Improving a minibinder against a Microbulbifer tetratricopeptide repeat protein

The target is a tetratricopeptide repeat-containing protein from Microbulbifer, possibly a single domain of it. The binding site spans several helices and nearby loops, mixing nonpolar side chains with charged and polar ones. All structures and binding effects described here are computed, and none has been measured.

Target sequence: MTNPIIARLRAQLDQGRDSPLLRFGLGSALFNEKAYGEAAEHLQLCVEQMPDHSAAWKLLGRSQLALGDYDRARKAFTSGLEVARMKGDKQVEREIEVFLRKADKLAGN

The starting binder, 64 residues long: MLSREEIIRLLYLIVREVTDDDEEARELAEQIYEVYAGFEEELDEEEVEELLEFAEVVAKAYYQ

Computed backbone of the complex, before any changes:
């Protein structure tokens, strides 16, 4: 069964429409469906295309955290934190700090 | 049938539910529309309903 939003965005990728926003939207929809592995794949491409996308780093880290890949999650959260601080995005900065502490706890403890 | 501008206003209102930043909400609403609509010039009622759901998903991912 395929979520119609996900199917539409994949079709646009097949037509050659690839952008950070499309990758973020597809990753967000997949995350909402709890398809964390696929979400992480698209979110990784999103941050490669737009490294200053602090929300995408956050969601990438959240996807990797849900997969139990705590090393990758920590790296994604650390990257997003740096970007959020540079851009002055204090809400995302605070959210990432919480997730980073959670990732550290799960990874070691 | 809703126009592009009317649809973007609905998307803006959805984004404003999770952020008070008016300019950022306007920009994200326009971006959400462009990603969903792709090459299409008009959206039917079912597509608008899907787009509104997509906007809620994206806005929550962006701000939560």
């Amino acid at each position: 069964m395929t979520n119609p939003i996900i199917a539409r965005l994949r079709a646009q990728l097949d037509q050659g429409r690839d952008s950070p926003l499309l990758r973020f939207g597809l990753g967000s929809a997949l995350f909402n469906e709890k398809a964390y592995g696929e979400a992480a794949e698209h979110l990784q491409l999103c941050v490669e295309q737009m490294p200053d996308h602090s929300a995408a780093w956050k969601l990438l880290g959240r996807s990797q955290l849900a997969l139990g890949d705590y090393d990758r999650a920590r790296k994604a959260f650390t990257s997003g934190l740096e970007v959020a601080r540079m851009k002055g995005d204090k809400q995302v900065e605070r959210e990432i700090e919480v997730f980073l502490r959670k990732a550290d706890k799960l990874a070691g403890n | 049938m809703l126009s592009r501008e009317e649809i973007i206003r609905l998307l803006y209102l959805i984004v404003r539910e999770v952020t008070d930043d008016d300019e950022e909400a306007r920009e994200l609403a326009e971006q959400i529309y462009e990603v969903y609509a792709g090459f299409e010039e008009e959206l039917d009622e079912e597509e608008v309903e899907e787009l509104l759901e997509f906007a809620e998903v994206v806005a929550k991912a962006y701000y939560q």

The binder meets the site mainly with its second and third helices and the loop between them. Each candidate is made from, and compared with, the working design, meaning the best one so far.

The first candidate is Glu50Leu, in the binder's third helix, where glutamate grazes the target's Pro4 and Ile5. It would seem from the prediction that this leaves affinity where it was, and the change is set aside. Leucine settles against both residues, but a backbone hydrogen bond to the target's Gln12 disappears and one to Arg8 appears, so the differences may cancel.

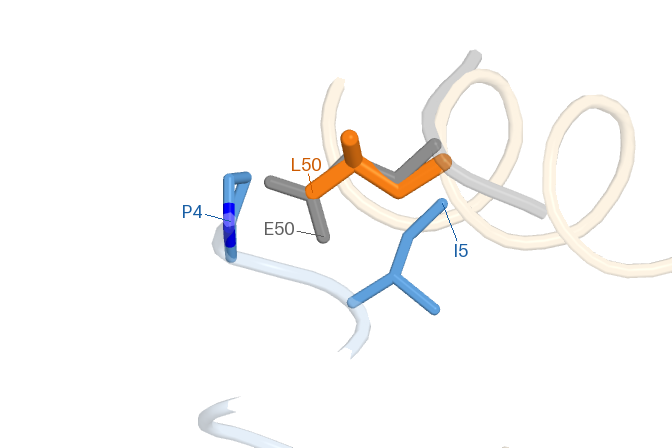
Glu50Leu beside the target's Pro4 and Ile5, with the old side chain gray, the new one orange and target residues blue. The close-ups each come from a single predicted structure, whose polar contacts are dashed; the text counts only contacts that most of the models share.

Gln31Asp/Ala37Pro alters the second helix, where Gln31 rests on the target's Leu21 and Ala37 skims its Arg8 and Gln12. Carrying this pair, the binder is predicted to attach far less firmly. No reliable bound arrangement emerges. Aspartate puts a charge beside a nonpolar residue and proline can disrupt a helix, so either could be responsible.

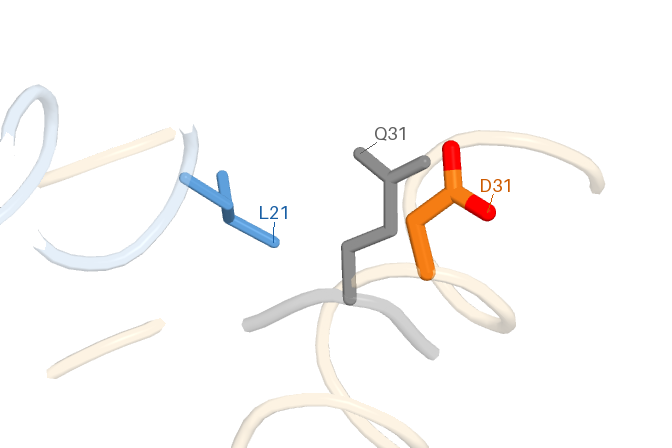
Gln31Asp beside the target's Leu21.

Phe54Asn replaces a third-helix ring that lies against the target's Ile5, Leu9 and Gly25. The change is expected to lower affinity sharply. The binder can no longer be placed with confidence, probably because a small polar amide cannot fill the nonpolar space that the target's glycine leaves open.

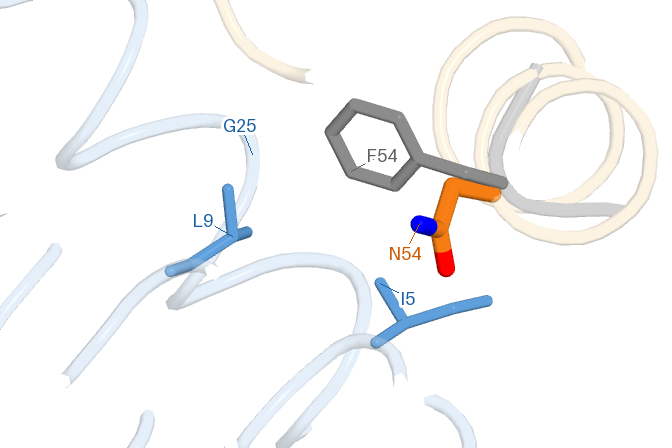
Phe54Asn laid onto the earlier pose, with the target's Ile5, Leu9 and Gly25.

Val57Thr changes a third-helix residue touching the target's Ser28 and Asn32. The computed verdict is neutral, so valine stays. Threonine keeps the Ser28 contact and loses Asn32. It has nearly the shape of valine, and these polar neighbors plausibly tolerate its hydroxyl.

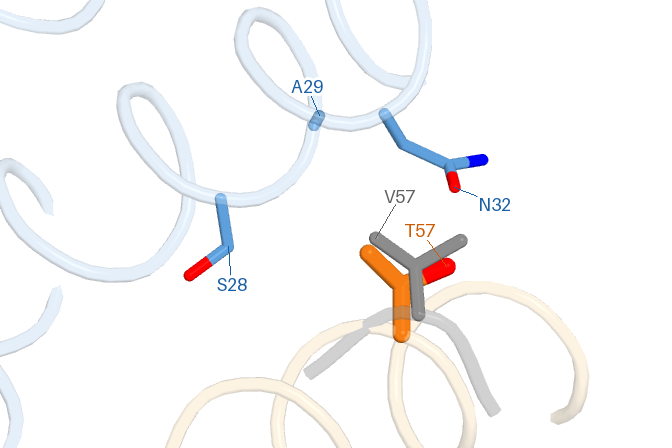
Val57Thr with the target's Ser28, Ala29 and Asn32.

Val57Ile adds one carbon to that same valine beside the target's Ser28 and Asn32. With it, the binder likely ranks higher in predicted affinity, and this becomes the working design. Isoleucine itself holds only Ser28. Elsewhere, the binder's Leu28 reaches the target's Leu21, Tyr36 reaches Ile5, and Gln64 forms a backbone hydrogen bond with Lys58, while Val35 loses its bond to Gln12. The extra bulk may help by reseating the binder.

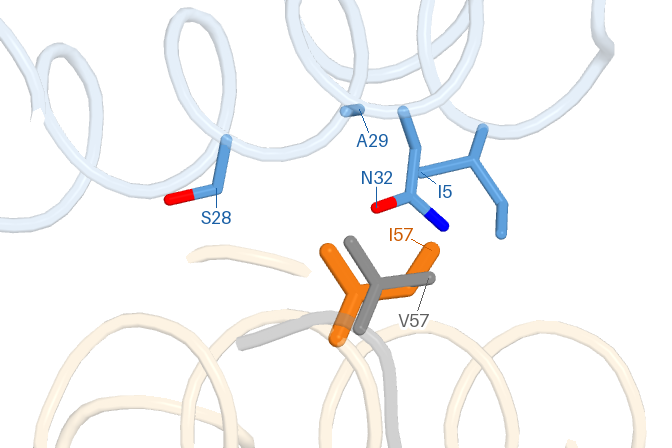
Val57Ile with the target's Ile5, Ser28, Ala29 and Asn32.

Ala61Pro falls late in the third helix, where alanine touches the target's Phe24. Modelled affinity seems unchanged, and alanine is retained. Proline touches both Phe24 and Ala55, while the binder's Tyr62 shifts from the target's Phe24 and His53 to Asp89 and Val92. So near the chain's end, a proline may disturb little.

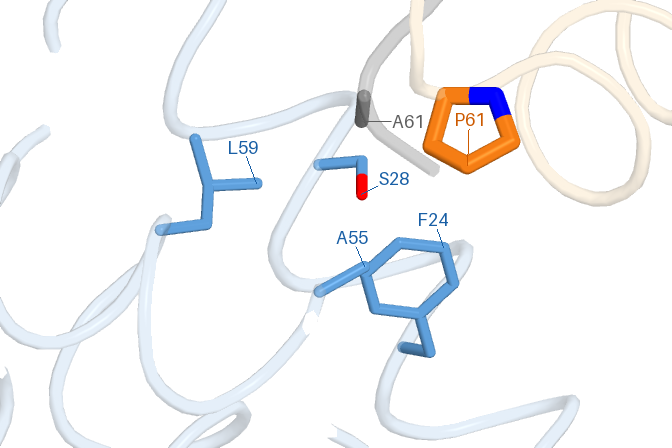
Ala61Pro with the target's Phe24, Ser28, Ala55 and Leu59.

Val35Arg changes a second-helix residue nestled against the target's Leu21 and Leu22. Carrying arginine, the binder is expected to hold much less firmly. The model finds no convincing complex, which suggests that this nonpolar spot cannot house a long, charged side chain.

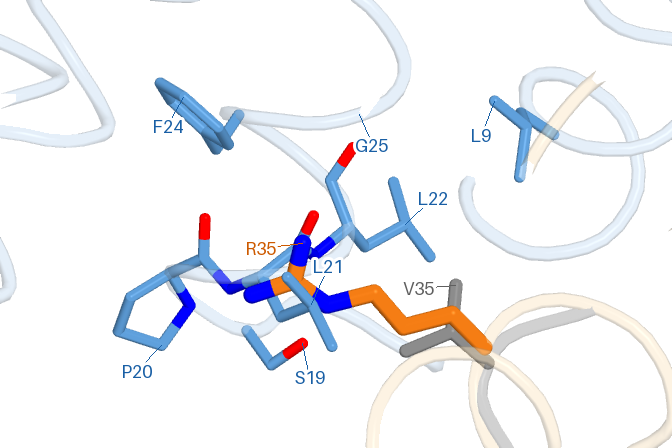
Val35Arg laid onto the earlier pose, near the target's Leu9, Leu21 and Leu22.

Glu50Met/Val58Asn alters two third-helix residues, which touch the target's Pro4 and Phe24 respectively. The pair is expected to reduce affinity greatly. Methionine covers Pro4 and Ile5, but asparagine leaves Phe24 for Leu21, and the binder's Tyr62 loses Phe24 too. Because position 50 tolerated leucine earlier, the polar asparagine is the likelier cause, though it is not tested alone.

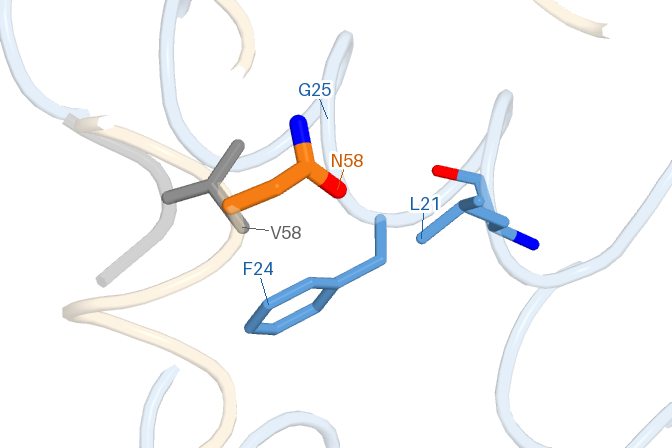
Val58Asn with the target's Leu21, Phe24 and Gly25.

Leu28Phe/Leu43Thr changes a second-helix leucine resting on the target's Leu21 and a loop leucine just brushing its Arg8. The prediction comes out as a loss. Phenylalanine still meets Leu21, threonine has no lasting target contact, and the binder's Phe39 parts from the target's Arg17. The loop may have loosened, but the two effects cannot be separated.

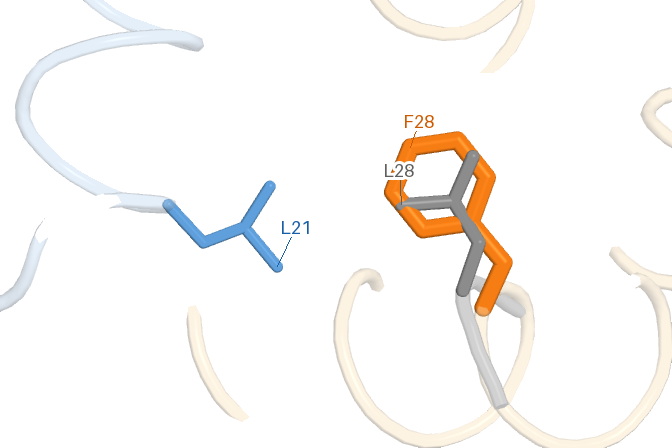
Leu28Phe beside the target's Leu21.

Next is Tyr36Val/Gln64Tyr. Tyr36, in the second helix, lies against the target's Ile5 and Arg8 and makes backbone hydrogen bonds with Arg8 and Gln12. The terminal Gln64 makes one with the target's Lys58. With both changes, predicted binding falls far below that of the working design. Position 64 keeps its bond, and valine keeps the contacts with Ile5 and Arg8 but not Gln12. Losing the broad ring at 36 may matter more than these similar contacts suggest.

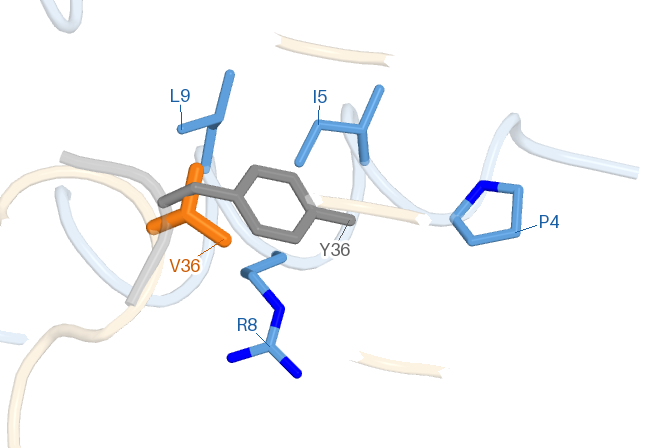
Tyr36Val with the target's Pro4, Ile5, Arg8 and Leu9.

Tyr36Asp/Leu43Tyr replaces the same tyrosine by the target's Ile5, Arg8 and Gln12, along with the loop leucine at the fringe of Arg8. It would seem that predicted affinity drops steeply. The binder finds no dependable position. Aspartate might in principle pair with Arg8, but it offers little surface for Ile5, and the change at 43 could also contribute.

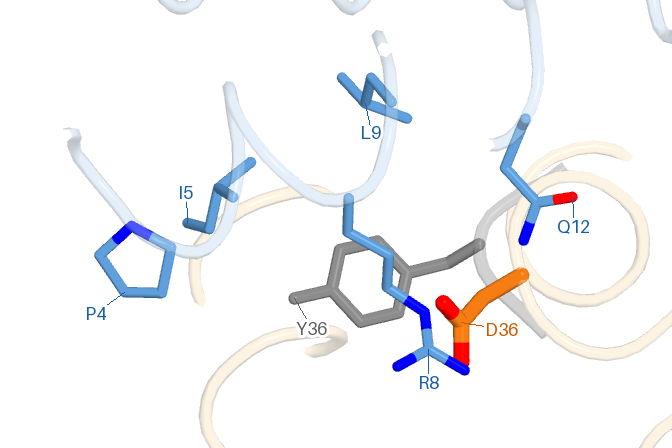
Tyr36Asp laid onto the earlier pose, near the target's Ile5, Arg8 and Gln12.

Leu43Phe changes only that loop leucine, which hardly meets the target's Arg8. The binder is predicted to attach about as firmly as before, and leucine remains. Phenylalanine is just as marginal a contact. Its tolerance hints that position 36 caused the previous loss, although tyrosine at 43 is never tried alone.

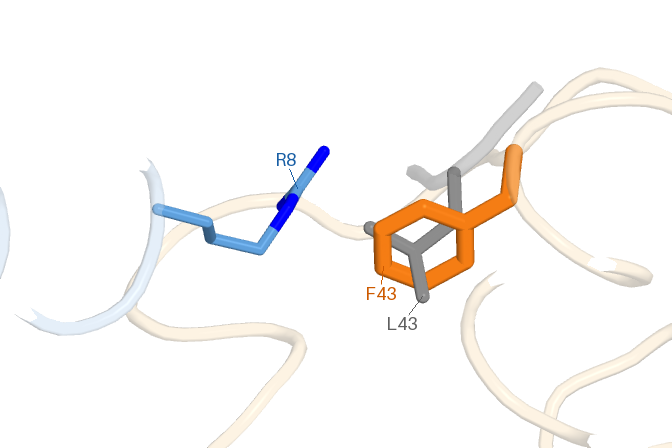
Leu43Phe near the target's Arg8.

Glu53Arg/Tyr62Gln changes the third helix, where Glu53 touches the target's Ile5 and Tyr62 touches its Phe24, His53 and Ala55. The pair is expected to raise affinity and joins the working design. Arginine makes no persistent target contact and glutamine keeps only Ala55, while the binder's Ile57 gains the target's Asn32 and Glu50 gains Ile5. The contacts do not explain the improvement, and neither change can be credited alone.

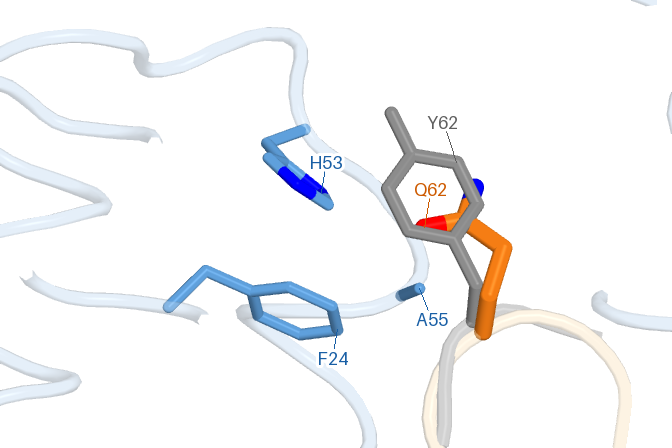
Tyr62Gln with the target's Phe24, His53 and Ala55.

Gln31Asn/Ala37Leu alters the second-helix glutamine on the target's Leu21 and the alanine at the edge of its Arg8 and Gln12. The computed result is a gain, and both changes are carried forward. Asparagine keeps Leu21, and Leu37 makes a backbone hydrogen bond with Arg8. The binder's Tyr36 regains the target's Ile5 but loses its bond to Gln12. Unlike the earlier aspartate and proline, this pair adds no charge and is less likely to break the helix, though which change helps is unknown.

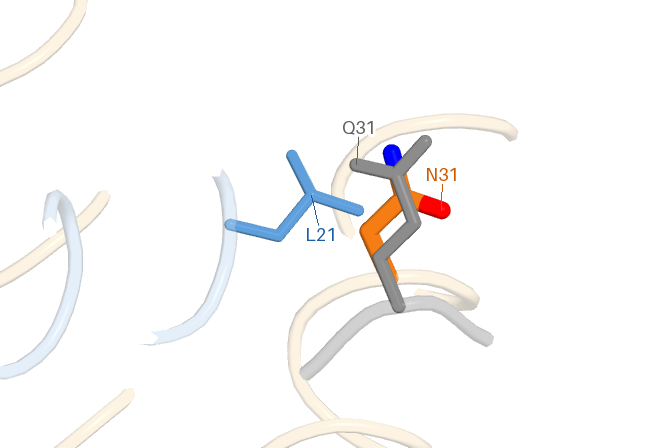
Gln31Asn beside the target's Leu21.

Now comes Val35Ile/Gln62Arg. Val35 sits against the target's Leu21 and Leu22, with backbone hydrogen bonds to Gln12 and Arg17, while Gln62 touches the target's Ala55 and has a backbone bond with its Lys58. With this pair, the binder likely ranks lower in predicted affinity. Isoleucine keeps both leucines but loses the Arg17 bond. Arginine trades glutamine's contacts for Phe24 and a salt bridge with the target's Asp89. Crowding at 35 is one possible cause, and a new salt bridge evidently guarantees nothing.

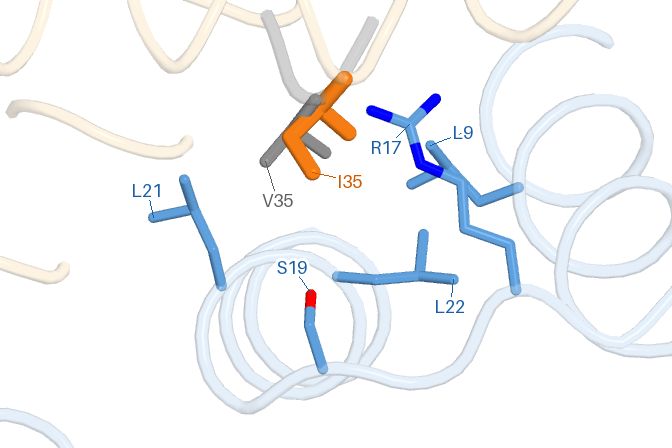
Val35Ile with the target's Leu9, Arg17, Ser19, Leu21 and Leu22.

Phe54Gly removes the side chain that covers the target's Ile5, Leu9 and Gly25. Modelled affinity appears far lower, and no trustworthy complex forms. Glycine can destabilize a helix, but since asparagine also fares badly, the missing nonpolar bulk is the simplest shared explanation.

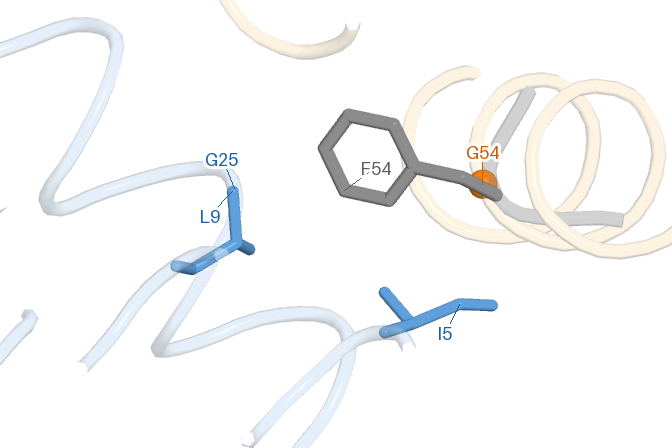
Phe54Gly laid onto the earlier pose, with the target's Ile5, Leu9 and Gly25.

Gly38His/Phe39Gln changes the binder's loop, where Gly38 lightly meets the target's Gln12 and Arg17, and Phe39 lies against its Gln15 and Arg17. Carrying both, the binder is predicted to attach less firmly. Histidine touches and hydrogen-bonds to Arg17, but glutamine makes no stable target contact, and the binder's Glu34 loses its backbone bond to Arg17. The loop may need glycine's flexibility, phenylalanine's ring, or both.

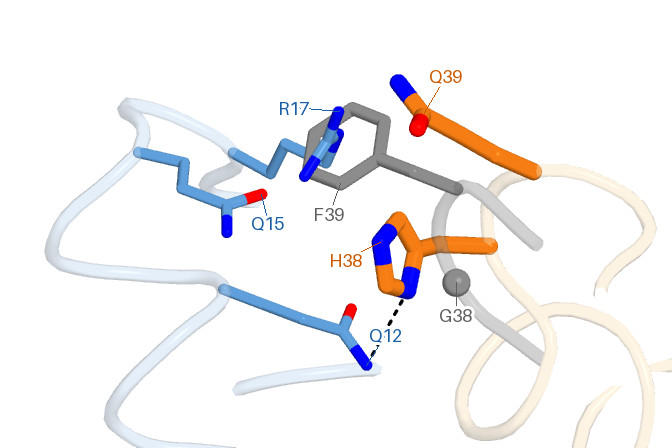
Gly38His/Phe39Gln with the target's Gln12, Gln15 and Arg17.

Val35Met changes only the valine that meets the target's Leu21 and Leu22 and bonds through the backbone to Gln12 and Arg17. It is expected to lower affinity substantially. Methionine keeps Leu21 and Gln12 but loses Leu22 and Arg17. Together with the arginine and isoleucine candidates, this suggests that size matters here even when the side chain is nonpolar.

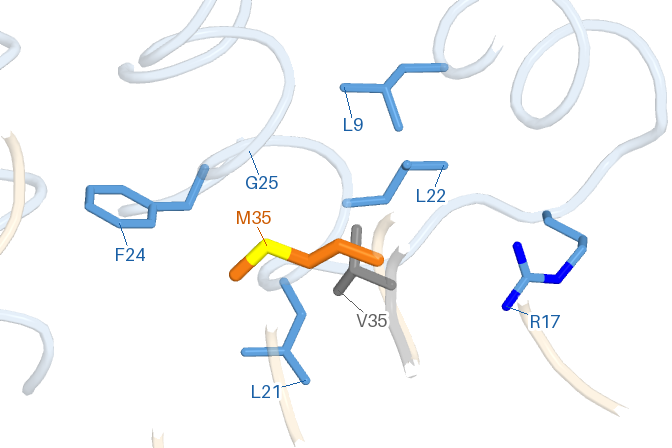
Val35Met near the target's Leu9, Arg17, Leu21 and Leu22.

Val18Ala shortens a first-helix residue that makes a backbone hydrogen bond with the target's Gln91. The predicted verdict is neutral, and valine is kept. Alanine preserves the bond, as is reasonable for an interaction that does not use this side chain.

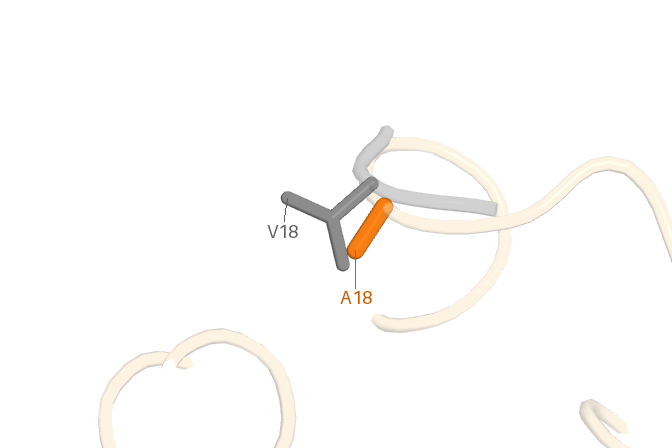
Val18Ala, with no target residue close enough to be drawn.

The best design overall carries Gln31Asn/Ala37Leu/Glu53Arg/Val57Ile/Tyr62Gln. It is predicted to bind far better than the starting binder, with a confidently modelled interface.

Its sequence: MLSREEIIRLLYLIVREVTDDDEEARELAENIYEVYLGFEEELDEEEVEELLRFAEIVAKAQYQ

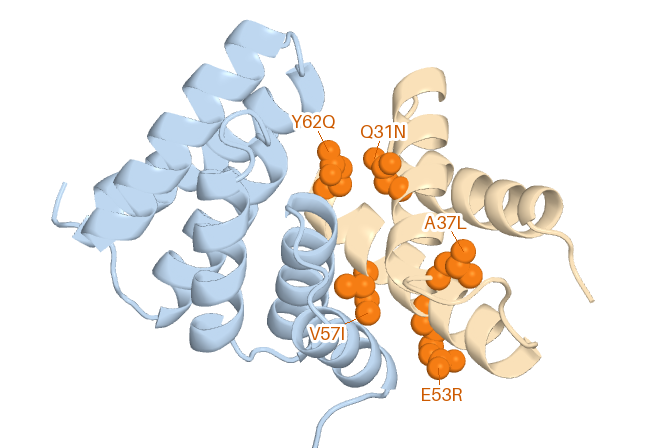
The final complex, with the target pale blue, the binder pale orange and the side chains that differ from the start as orange spheres.

The predictions favor a closely fitted nonpolar center. The clearest needs are a large ring at binder position 54, over the target's Ile5, Leu9 and Gly25, and a compact valine at 35, against its Leu21 and Leu22. Isoleucine is preferred at 57, beside the target's Ser28 and Asn32. Evidence from paired changes also supports tyrosine at 36 by the target's Ile5 and Arg8, valine at 58 on its Phe24, and the Gly38 and Phe39 loop near its Arg17.

Around that center, the predictions favor the binder's Asn31 with Leu37, and Arg53 with Gln62, each as a pair. The binder's Glu47 retains a salt bridge with the target's Arg8, though its value is untested. Binder positions 18, 43, 50 and 61 each tolerate a substitution without clear benefit. The changes to avoid are shrinking 54, enlarging 35 and, less certainly, putting small polar residues at 36 or 58, or proline at 37. Extra contacts at the rim do not reliably improve predicted binding, so the fit of the center should come first.